# Refining a minibinder against bacterial ferritin

The target is a bacterial ferritin, a protein that assembles into a hollow shell for storing iron. The binder is a 64-residue minibinder with two helices joined by a loop.

Target sequence: MVPNKTHELMNDQIKHELESYYLYLNMAAYFHDQNLDGMASWMRAQAHEEMVHSMKFFNHLVERGAKVTLYPISVLKAAWENPLQAWKEAYDHELFISSKICNLVKVAKEIEDFTSMPLLHWFLEEQIEEEKQTQEVVALLERAGSSGMSLIYADQGLGHRKPGEGSALA

Starting binder sequence: DSAEERREQLIEAIFEGFEILVDMIAENAKKGPDEFSEEDEKLIQKIFKQIRSLFNQLEELENQ

Computed backbone of the complex, before any changes:
Amino acid sequence: MVPNKTHELMNDQIKHELESYYLYLNMAAYFHDQNLDGMASWMRAQAHEEMVHSMKFFNHLVERGAKVTLYPISVLKAAWENPLQAWKEAYDHELFISSKICNLVKVAKEIEDFTSMPLLHWFLEEQIEEEKQTQEVVALLERAGSSGMSLIYADQGLGHRKPGEGSALA
Amino acid sequence: DSAEERREQLIEAIFEGFEILVDMIAENAKKGPDEFSEEDEKLIQKIFKQIRSLFNQLEELENQ
Repeated sequence: MVPNKTHELMNDQIKHELESYYLYLNMAAYFHDQNLDGMASWMRAQAHEEMVHSMKFFNHLVERGAKVTLYPISVLKAAWENPLQAWKEAYDHELFISSKICNLVKVAKEIEDFTSMPLLHWFLEEQIEEEKQTQEVVALLERAGSSGMSLIYADQGLGHRKPGEGSALA
Repeated sequence: DSAEERREQLIEAIFEGFEILVDMIAENAKKGPDEFSEEDEKLIQKIFKQIRSLFNQLEELENQ
């Protein structure tokens, strides 16, 4: 198969999603050390979903007969000063991933890679939800300020997330 | 005329929906950690519904 520009970007995306996996797993470890087990559980579930995201690109490339290339991945960050900083960086990271998905959409249109439309649709919906989820926690923690009770309340709410479920604080 | 022309129209409409979502994502990034407005959320949900409908129509066309 002649190399497809979207397929090249999708190999990059596998790397980005695996780096997301490491990032969220490191955040889970950080929150565990802070005795914020709800936030740790949320991040553990999010890390699981990032592995699923990487496999969606992997599987798409395999199904298209494209070559999968696994690039080296980096540990993006492993320490934070406080929970609010960690959540702000989760939000910023989702913005970075969304920018990559948006570029994939642009390129797919330019080269008429229409077979990728269902995958790109799935990721557009997913990224809007993930930006919303992380943004909502940032807003909650900013309103909580230094209140330990508000932090505990937020932590308890976030602890209801189950592995493999999308999203939401519900 | 026909099935192929309609297929192209459906694909174009799907990408128009994608481009609106891409623009909304880019605009939200400029705001920093602010929430999508209620108006934005309503528009997003409308676009999701329209795109799903267009995919269903495309699937029906390809199964004929």

The site is a mostly helical surface running from about Y91 to E136 of the target. It mixes nonpolar residues, including V105, F114, M117, L124 and I128, with polar ones such as K109, H121 and E125. All structures and outcomes here are computed, not measured.

Each round makes one or more replacements in the parent sequence, the best binder so far, and is compared with it. Replacement positions always refer to the binder.

## Round 1

Changing F to I at position 15 is predicted to impair binding severely. In the parent sequence, this ring on the first helix lies against the target's V105, A108, K109, F114 and M117. With isoleucine, the binder cannot be placed reliably. A shorter, branched side chain probably cannot cover such a broad patch, and F15 stays.

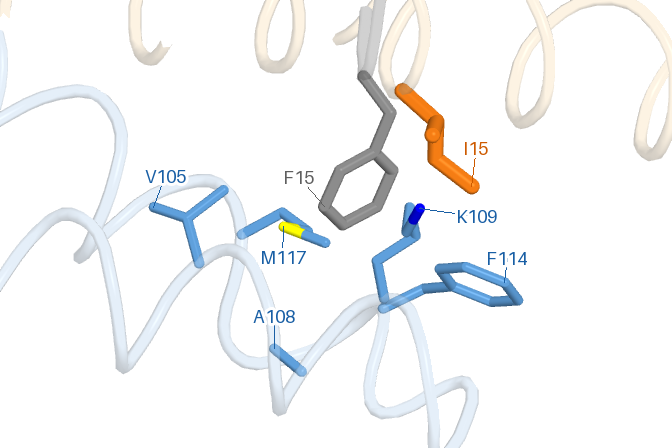
F to I at position 15, with the old side chain gray, the new one orange, and target V105, A108, K109, F114 and M117 blue. Here and below, any dashes link polar atoms that lie close in one sampled model; the discussion ignores those that don't recur across predictions.

## Round 2

N to M at position 28, E to Q at position 41 and F to G at position 55 together rank far lower. Binder M28 gives up a hydrogen bond to target E131, and Q41 touches target K132 without the former salt bridge. On the second helix, G55 loses the ring's contacts with target M117, P118 and H121. The binder's loop also loses its hydrogen bond to target Y91. Any of these losses could matter, and the set is discarded.

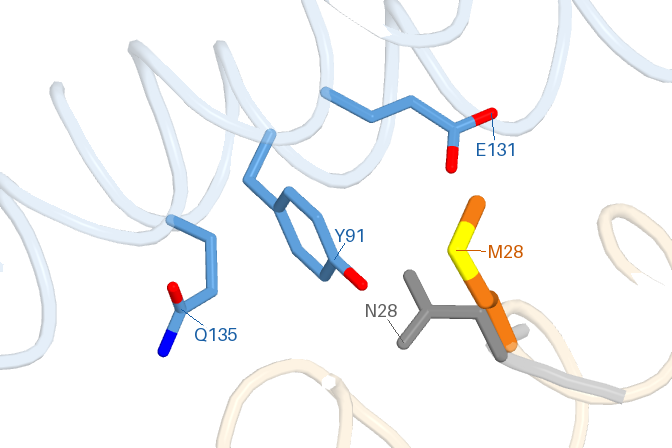
N to M at position 28, with target Y91, E131 and Q135.

## Round 3

Pairing F to I at position 18 with F to N at position 36 gives a much poorer predicted binder, with no dependable placement. Binder F18 normally sits among target V105, M117, H121 and L124, whereas F36 in the loop only grazes the target. That makes position 18 the likelier cause, though the pair cannot prove it. Both phenylalanines stay.

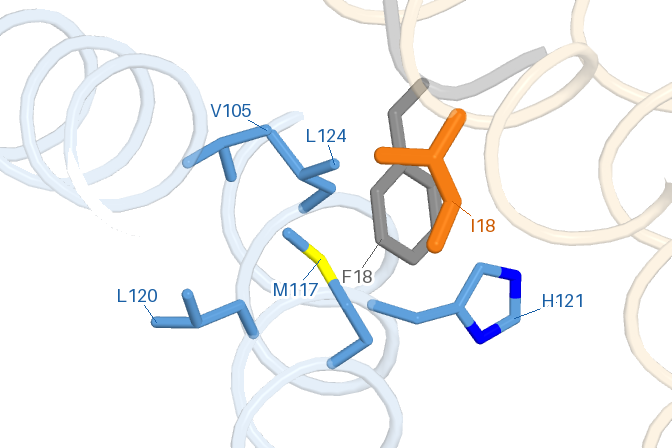
F to I at position 18, with target V105, M117, L120, H121 and L124.

## Round 4

L to E at position 21, F to M at position 36 and I to P at position 44 are predicted to destabilize the complex greatly. No convincing arrangement emerges, and none is kept. Binder L21 and I44 originally meet target L124 and I128, respectively. Glutamate brings charge to a nonpolar contact, and proline tends to break helices, so either could be responsible.

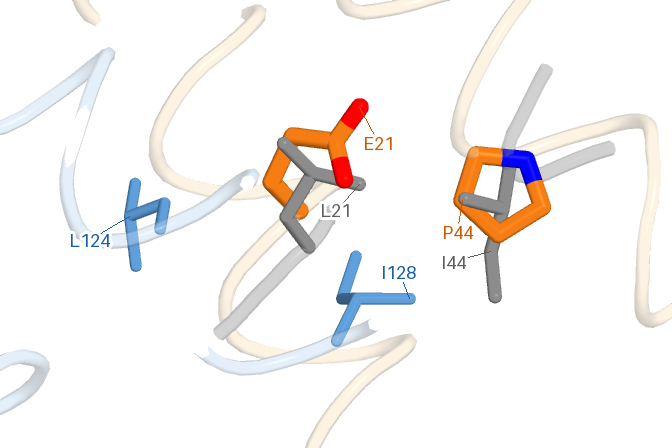
L to E at position 21 and I to P at position 44, with target L124 and I128.

## Round 5

A variant with I to F at position 14, P to D at position 33 and I to S at position 51 ranks far lower. The parent sequence, which stands, uses I14 against target M117, P33 against Y91 and V138, and I51 against H121. Adding bulk at the first position and polarity at the others may disturb the fit, but the variant's placement is too uncertain to tell.

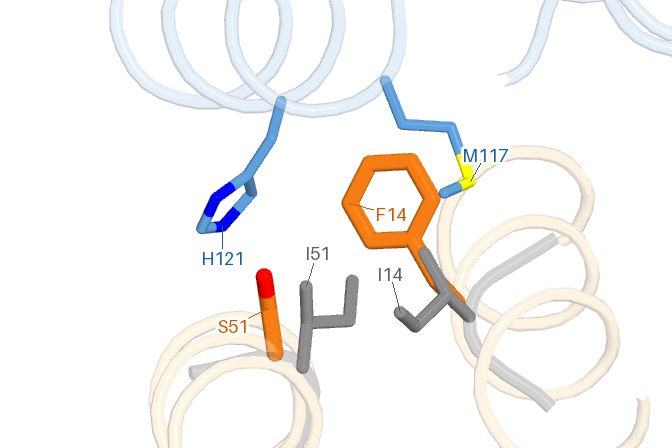
I to F at position 14 and I to S at position 51, overlaid on the parent sequence's pose beside target M117 and H121.

## Round 6

Replacing E with M at position 19 is predicted to be strongly deleterious. Binder E19 rests against target K109 and forms a salt bridge with it, which uncharged methionine cannot do. The modelled binder adopts another pose, with M19 against target I73. The charge pair probably helps fix the binder's position, and E19 is retained.

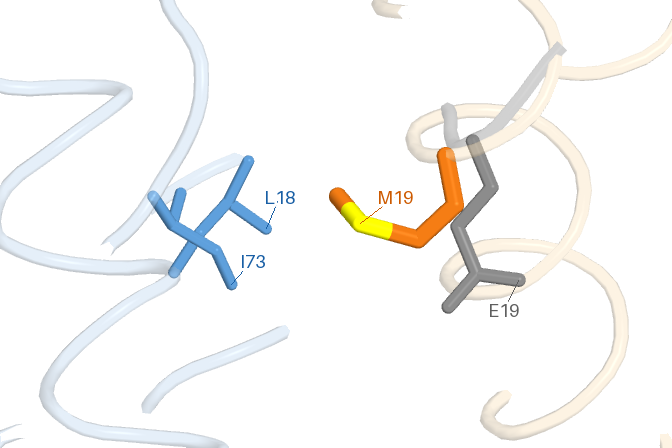
E to M at position 19, with the old binder overlaid on the new pose near target L18 and I73.

## Round 7

With F to D at position 15, the binder ranks far lower and has no reliable pose. Aspartate is small and costly to bury, so it likely suits the patch around target A108, F114 and M117 poorly, even with K109 nearby. F15 again stays.

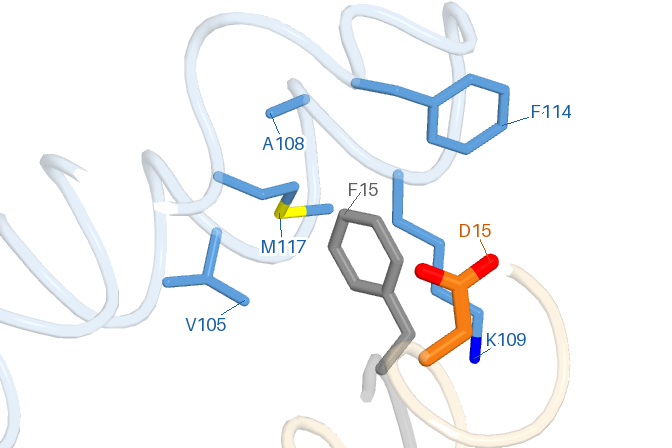
F to D at position 15, with target V105, A108, K109, F114 and M117.

## Round 8

Changing D to K at position 34 is predicted to improve binding. This loop residue loses a backbone hydrogen bond to target Q135, and the lysine only brushes Y91 and Q135. Binder L21 also loosens from target L124. These contacts do not explain the gain, although removing a negative charge near the target's acidic E131 and E136 might help. The variant becomes the parent sequence.

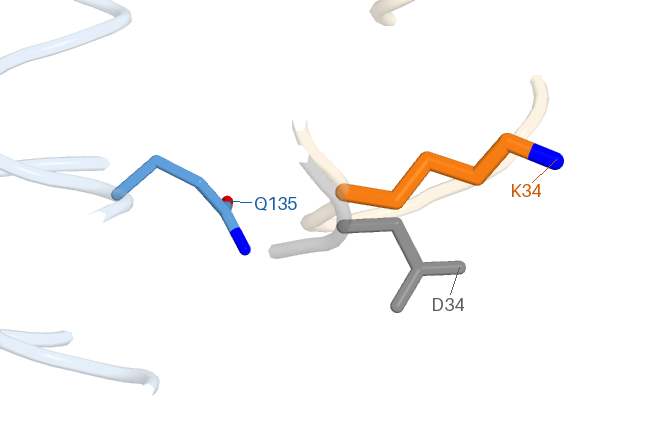
D to K at position 34, with target Q135.

## Round 9

R to A at position 52 yields a poorer predicted binder. Arginine reaches from the second helix to form a salt bridge with target E125, while alanine makes no lasting contact. Binder F15 also slips off target V105. The bridge appears useful, and R52 remains.

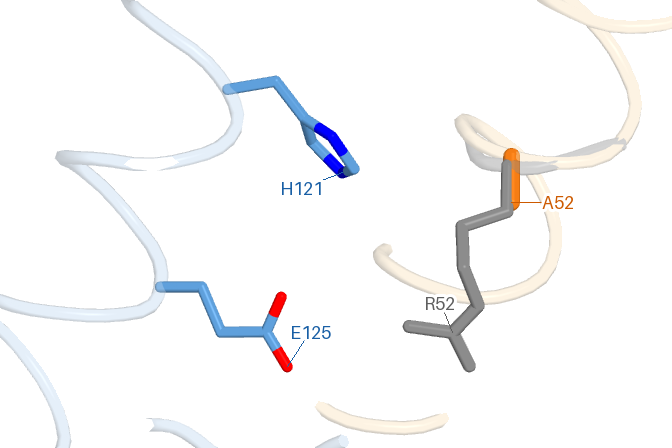
R to A at position 52, with target H121 and E125.

## Round 10

Together, L to K at position 21 and E to L at position 41 are predicted to impair binding sharply, leaving no trustworthy pose. Binder L21 now only skims target L124 and I128, but a charge may still be unwelcome beside them. L41 also cannot preserve the salt bridge to target K132. The two effects are inseparable here, and neither replacement is kept.

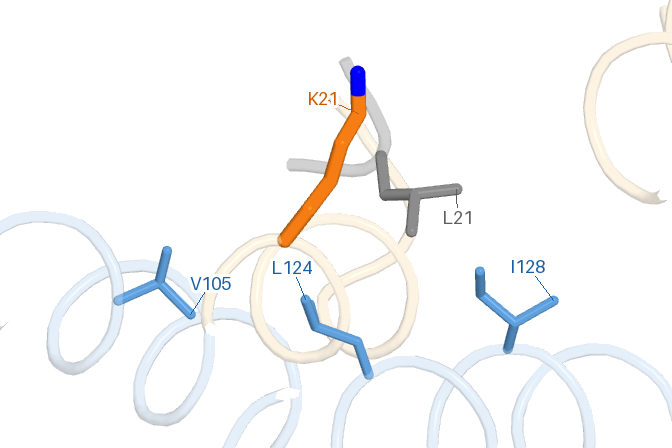
L to K at position 21, overlaid on the parent sequence's pose beside target V105, L124 and I128.

## Round 11

On its own, F to L at position 18 ranks far lower. Leucine still touches target V105, H121 and L124 but no longer reaches M117 or L120. Binder L21 and V22 settle against target L124, while F15 leaves V105. Hydrophobicity alone seems insufficient without the ring's reach, so F18 stays.

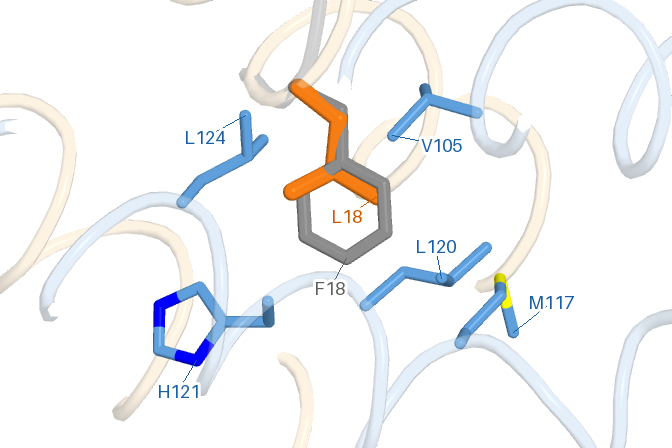
F to L at position 18, with target V105, M117, L120, H121 and L124.

## Round 12

I to Y at position 14 is predicted to destabilize the complex markedly. Tyrosine keeps the contact with target M117, but binder I11 and F55 both lose theirs, and F15 loses target V105. The larger side chain may crowd out its neighbors, a cost that new contact between binder R52 and target H121 does not offset. I14 is retained.

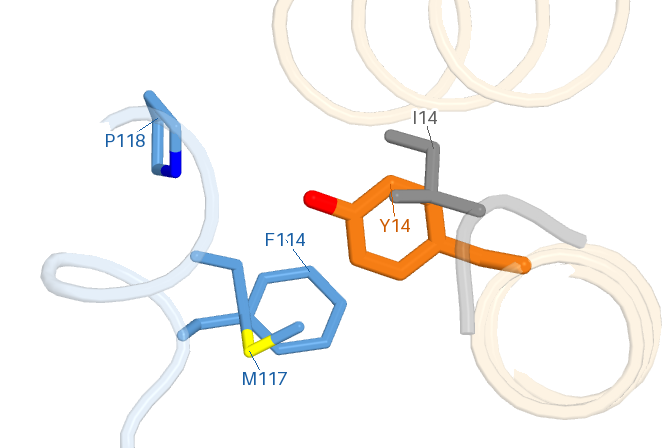
I to Y at position 14, with target F114, M117 and P118.

## Round 13

Combining I to Q at position 14, E to I at position 19 and I to R at position 51 produces a far poorer predicted binder that cannot be positioned with confidence. Polar groups replace the nonpolar partners of target M117 and H121, and K109 loses its opposite charge. Round 6 suggests that this last loss could suffice. All three are dropped.

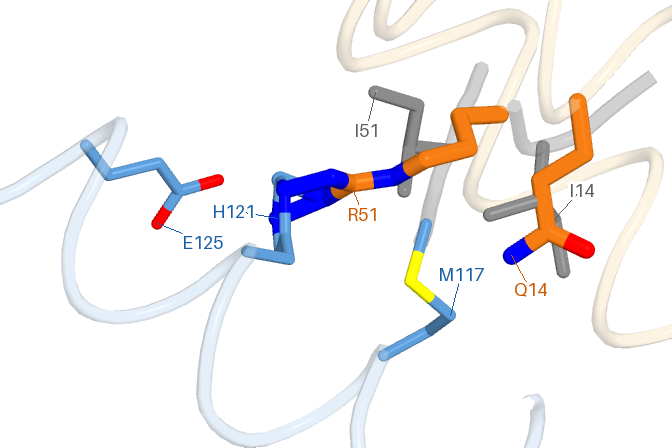
I to R at position 51 and I to Q at position 14, with target M117, H121 and E125.

## Round 14

F to W at position 15 with R to K at position 52 is predicted to be neutral. Binder W15 covers target A108, K109, F114 and M117, though not V105. K52 keeps the positive charge but fails to hold the salt bridge to target E125. A gain at one position might mask a loss at the other, but neither is tested alone. The parent sequence is unchanged.

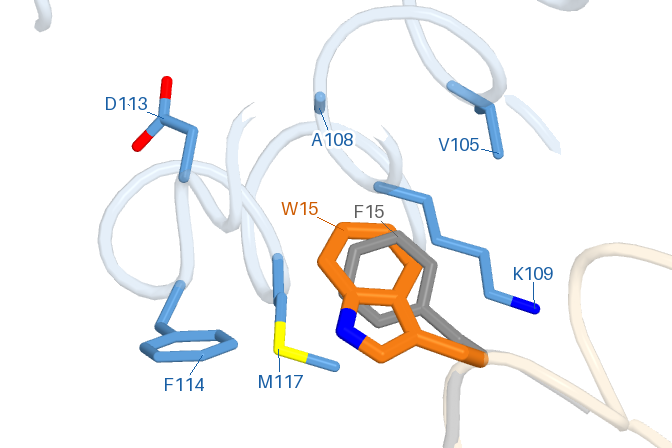
F to W at position 15, with target V105, A108, K109, D113, F114 and M117.

## Round 15

F to W at position 15 with I to M at position 25 ranks higher. Binder W15 lies on target A108, K109 and M117, giving up V105 and F114. M25, further along the first helix, meets target C102 and I128 just as isoleucine does. The broad ring or the flexible methionine may fit more snugly, but the contacts do not settle which. Both enter the parent sequence.

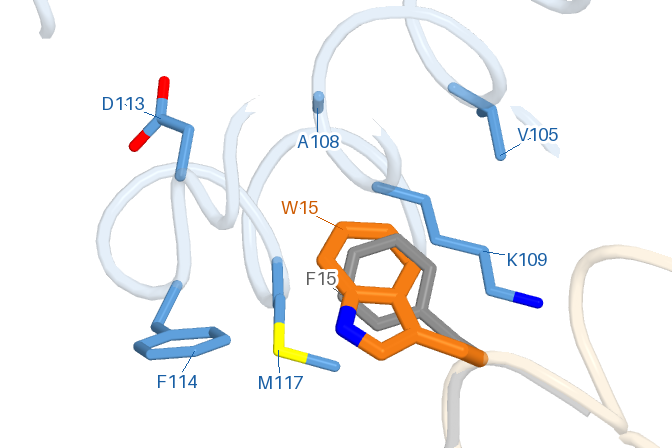
F to W at position 15, shown among target V105, A108, K109, D113, F114 and M117.

## Round 16

P to A at position 33 and I to T at position 44 are jointly predicted to be deleterious. They preserve their respective contacts with target Y91 and I128. Elsewhere, binder F18 loses target L120, although L21, M25 and K34 gain contacts. A looser loop or less nonpolar cover for target I128 might outweigh those gains. Neither replacement is carried forward.

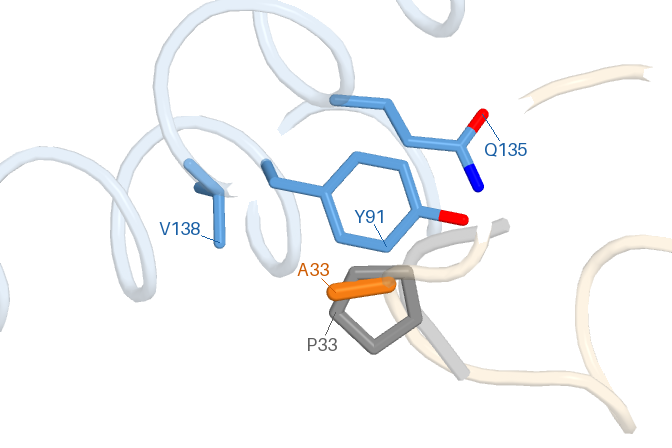
P to A at position 33, with target Y91, Q135 and V138.

## Round 17

After K to E at position 34, the binder ranks about the same. Both side chains make only glancing contact with target Y91 and Q135. Since reversing the charge matters so little, a simple charge explanation for round 8 is unlikely. That gain may instead reflect how aspartate shapes the loop. K34 stays.

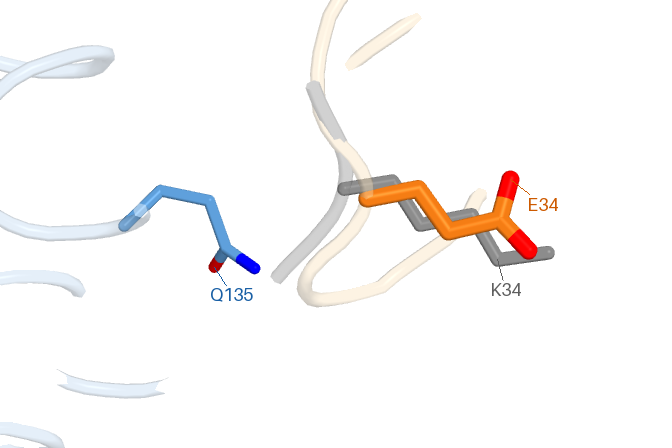
K to E at position 34, with target Q135.

## Round 18

W to R at position 15 with A to V at position 29 is predicted to impair binding severely. In the parent sequence, W15 covers the patch around target A108, and A29 touches L95. The variant moves elsewhere, with R15 grazing target F58, N59 and V62, and V29 against R44, A45 and P163. Losing the aromatic ring is a plausible cause, though valine may also crowd target L95. Both are rejected.

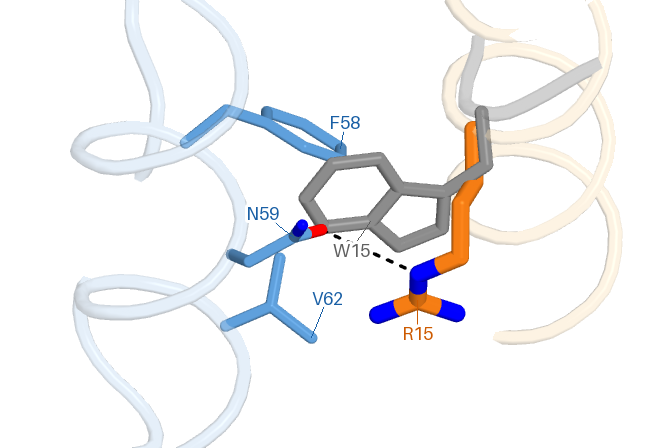
W to R at position 15, with the old binder overlaid on the new pose near target F58, N59 and V62.

## Round 19

F to L at position 48, I to T at position 51 and F to L at position 55 together are predicted to stabilize the complex. Binder L48 keeps contact with target E125 but releases L124 and I128, while L55 still touches M117, P118 and H121. Target H121 now forms hydrogen bonds with binder T51 and the backbones of L48 and R52. Smaller side chains may let the second helix settle around this histidine, though no single replacement can be credited. All three are kept.

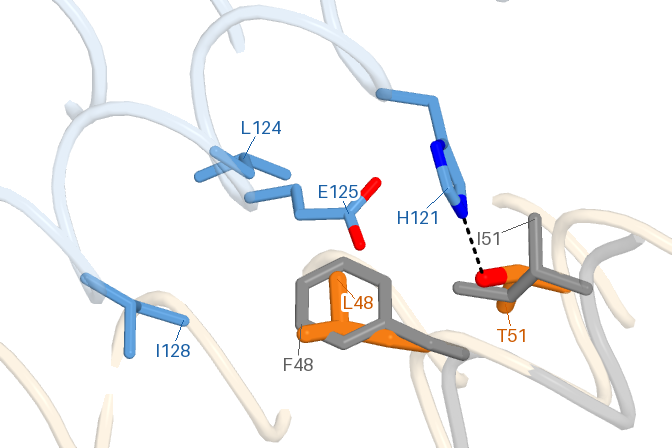
F to L at position 48 and I to T at position 51, with target H121, L124, E125 and I128.

## What the predictions favor

The best design comes from round 19. It ranks far higher than the start and has a confidently predicted interface, carrying W15, M25, K34, L48, T51 and L55.

Final binder sequence: DSAEERREQLIEAIWEGFEILVDMMAENAKKGPKEFSEEDEKLIQKILKQTRSLLNQLEELENQ

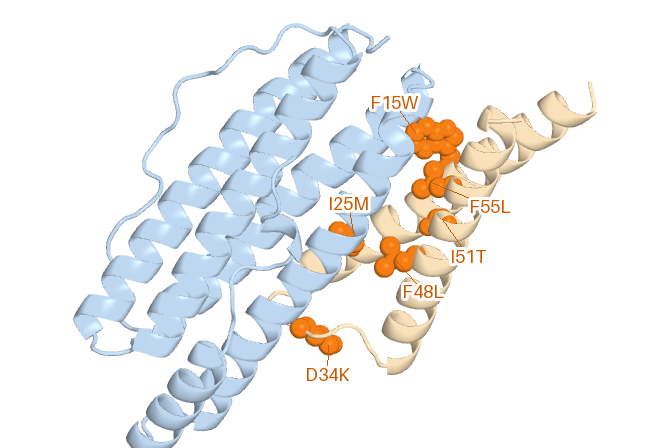
The final complex, with the target pale blue, the binder pale orange and side chains that differ from the start as orange spheres.

On the binder's first helix, the predictions favor aromatic rings at two positions: F or W at 15, over target A108, K109 and M117, and F at 18, among V105, M117, L120, H121 and L124. Compact isoleucine suits position 14 beside target M117, and glutamate at 19 pairs with K109. Binder V22 and M25 supply nonpolar cover around target C102.

On the second helix, they favor arginine at 52 opposite target E125, and the combination of L48, T51 and L55 around H121. Loop position 34 accepts lysine or glutamate, with lysine ranking above the original aspartate.

They argue against shrinking the rings at 15 and 18, adding aromatic bulk at 14, or removing the charge at 19 or 52. Charges at 21 and proline at 44 also look risky, though they are seen only alongside other replacements.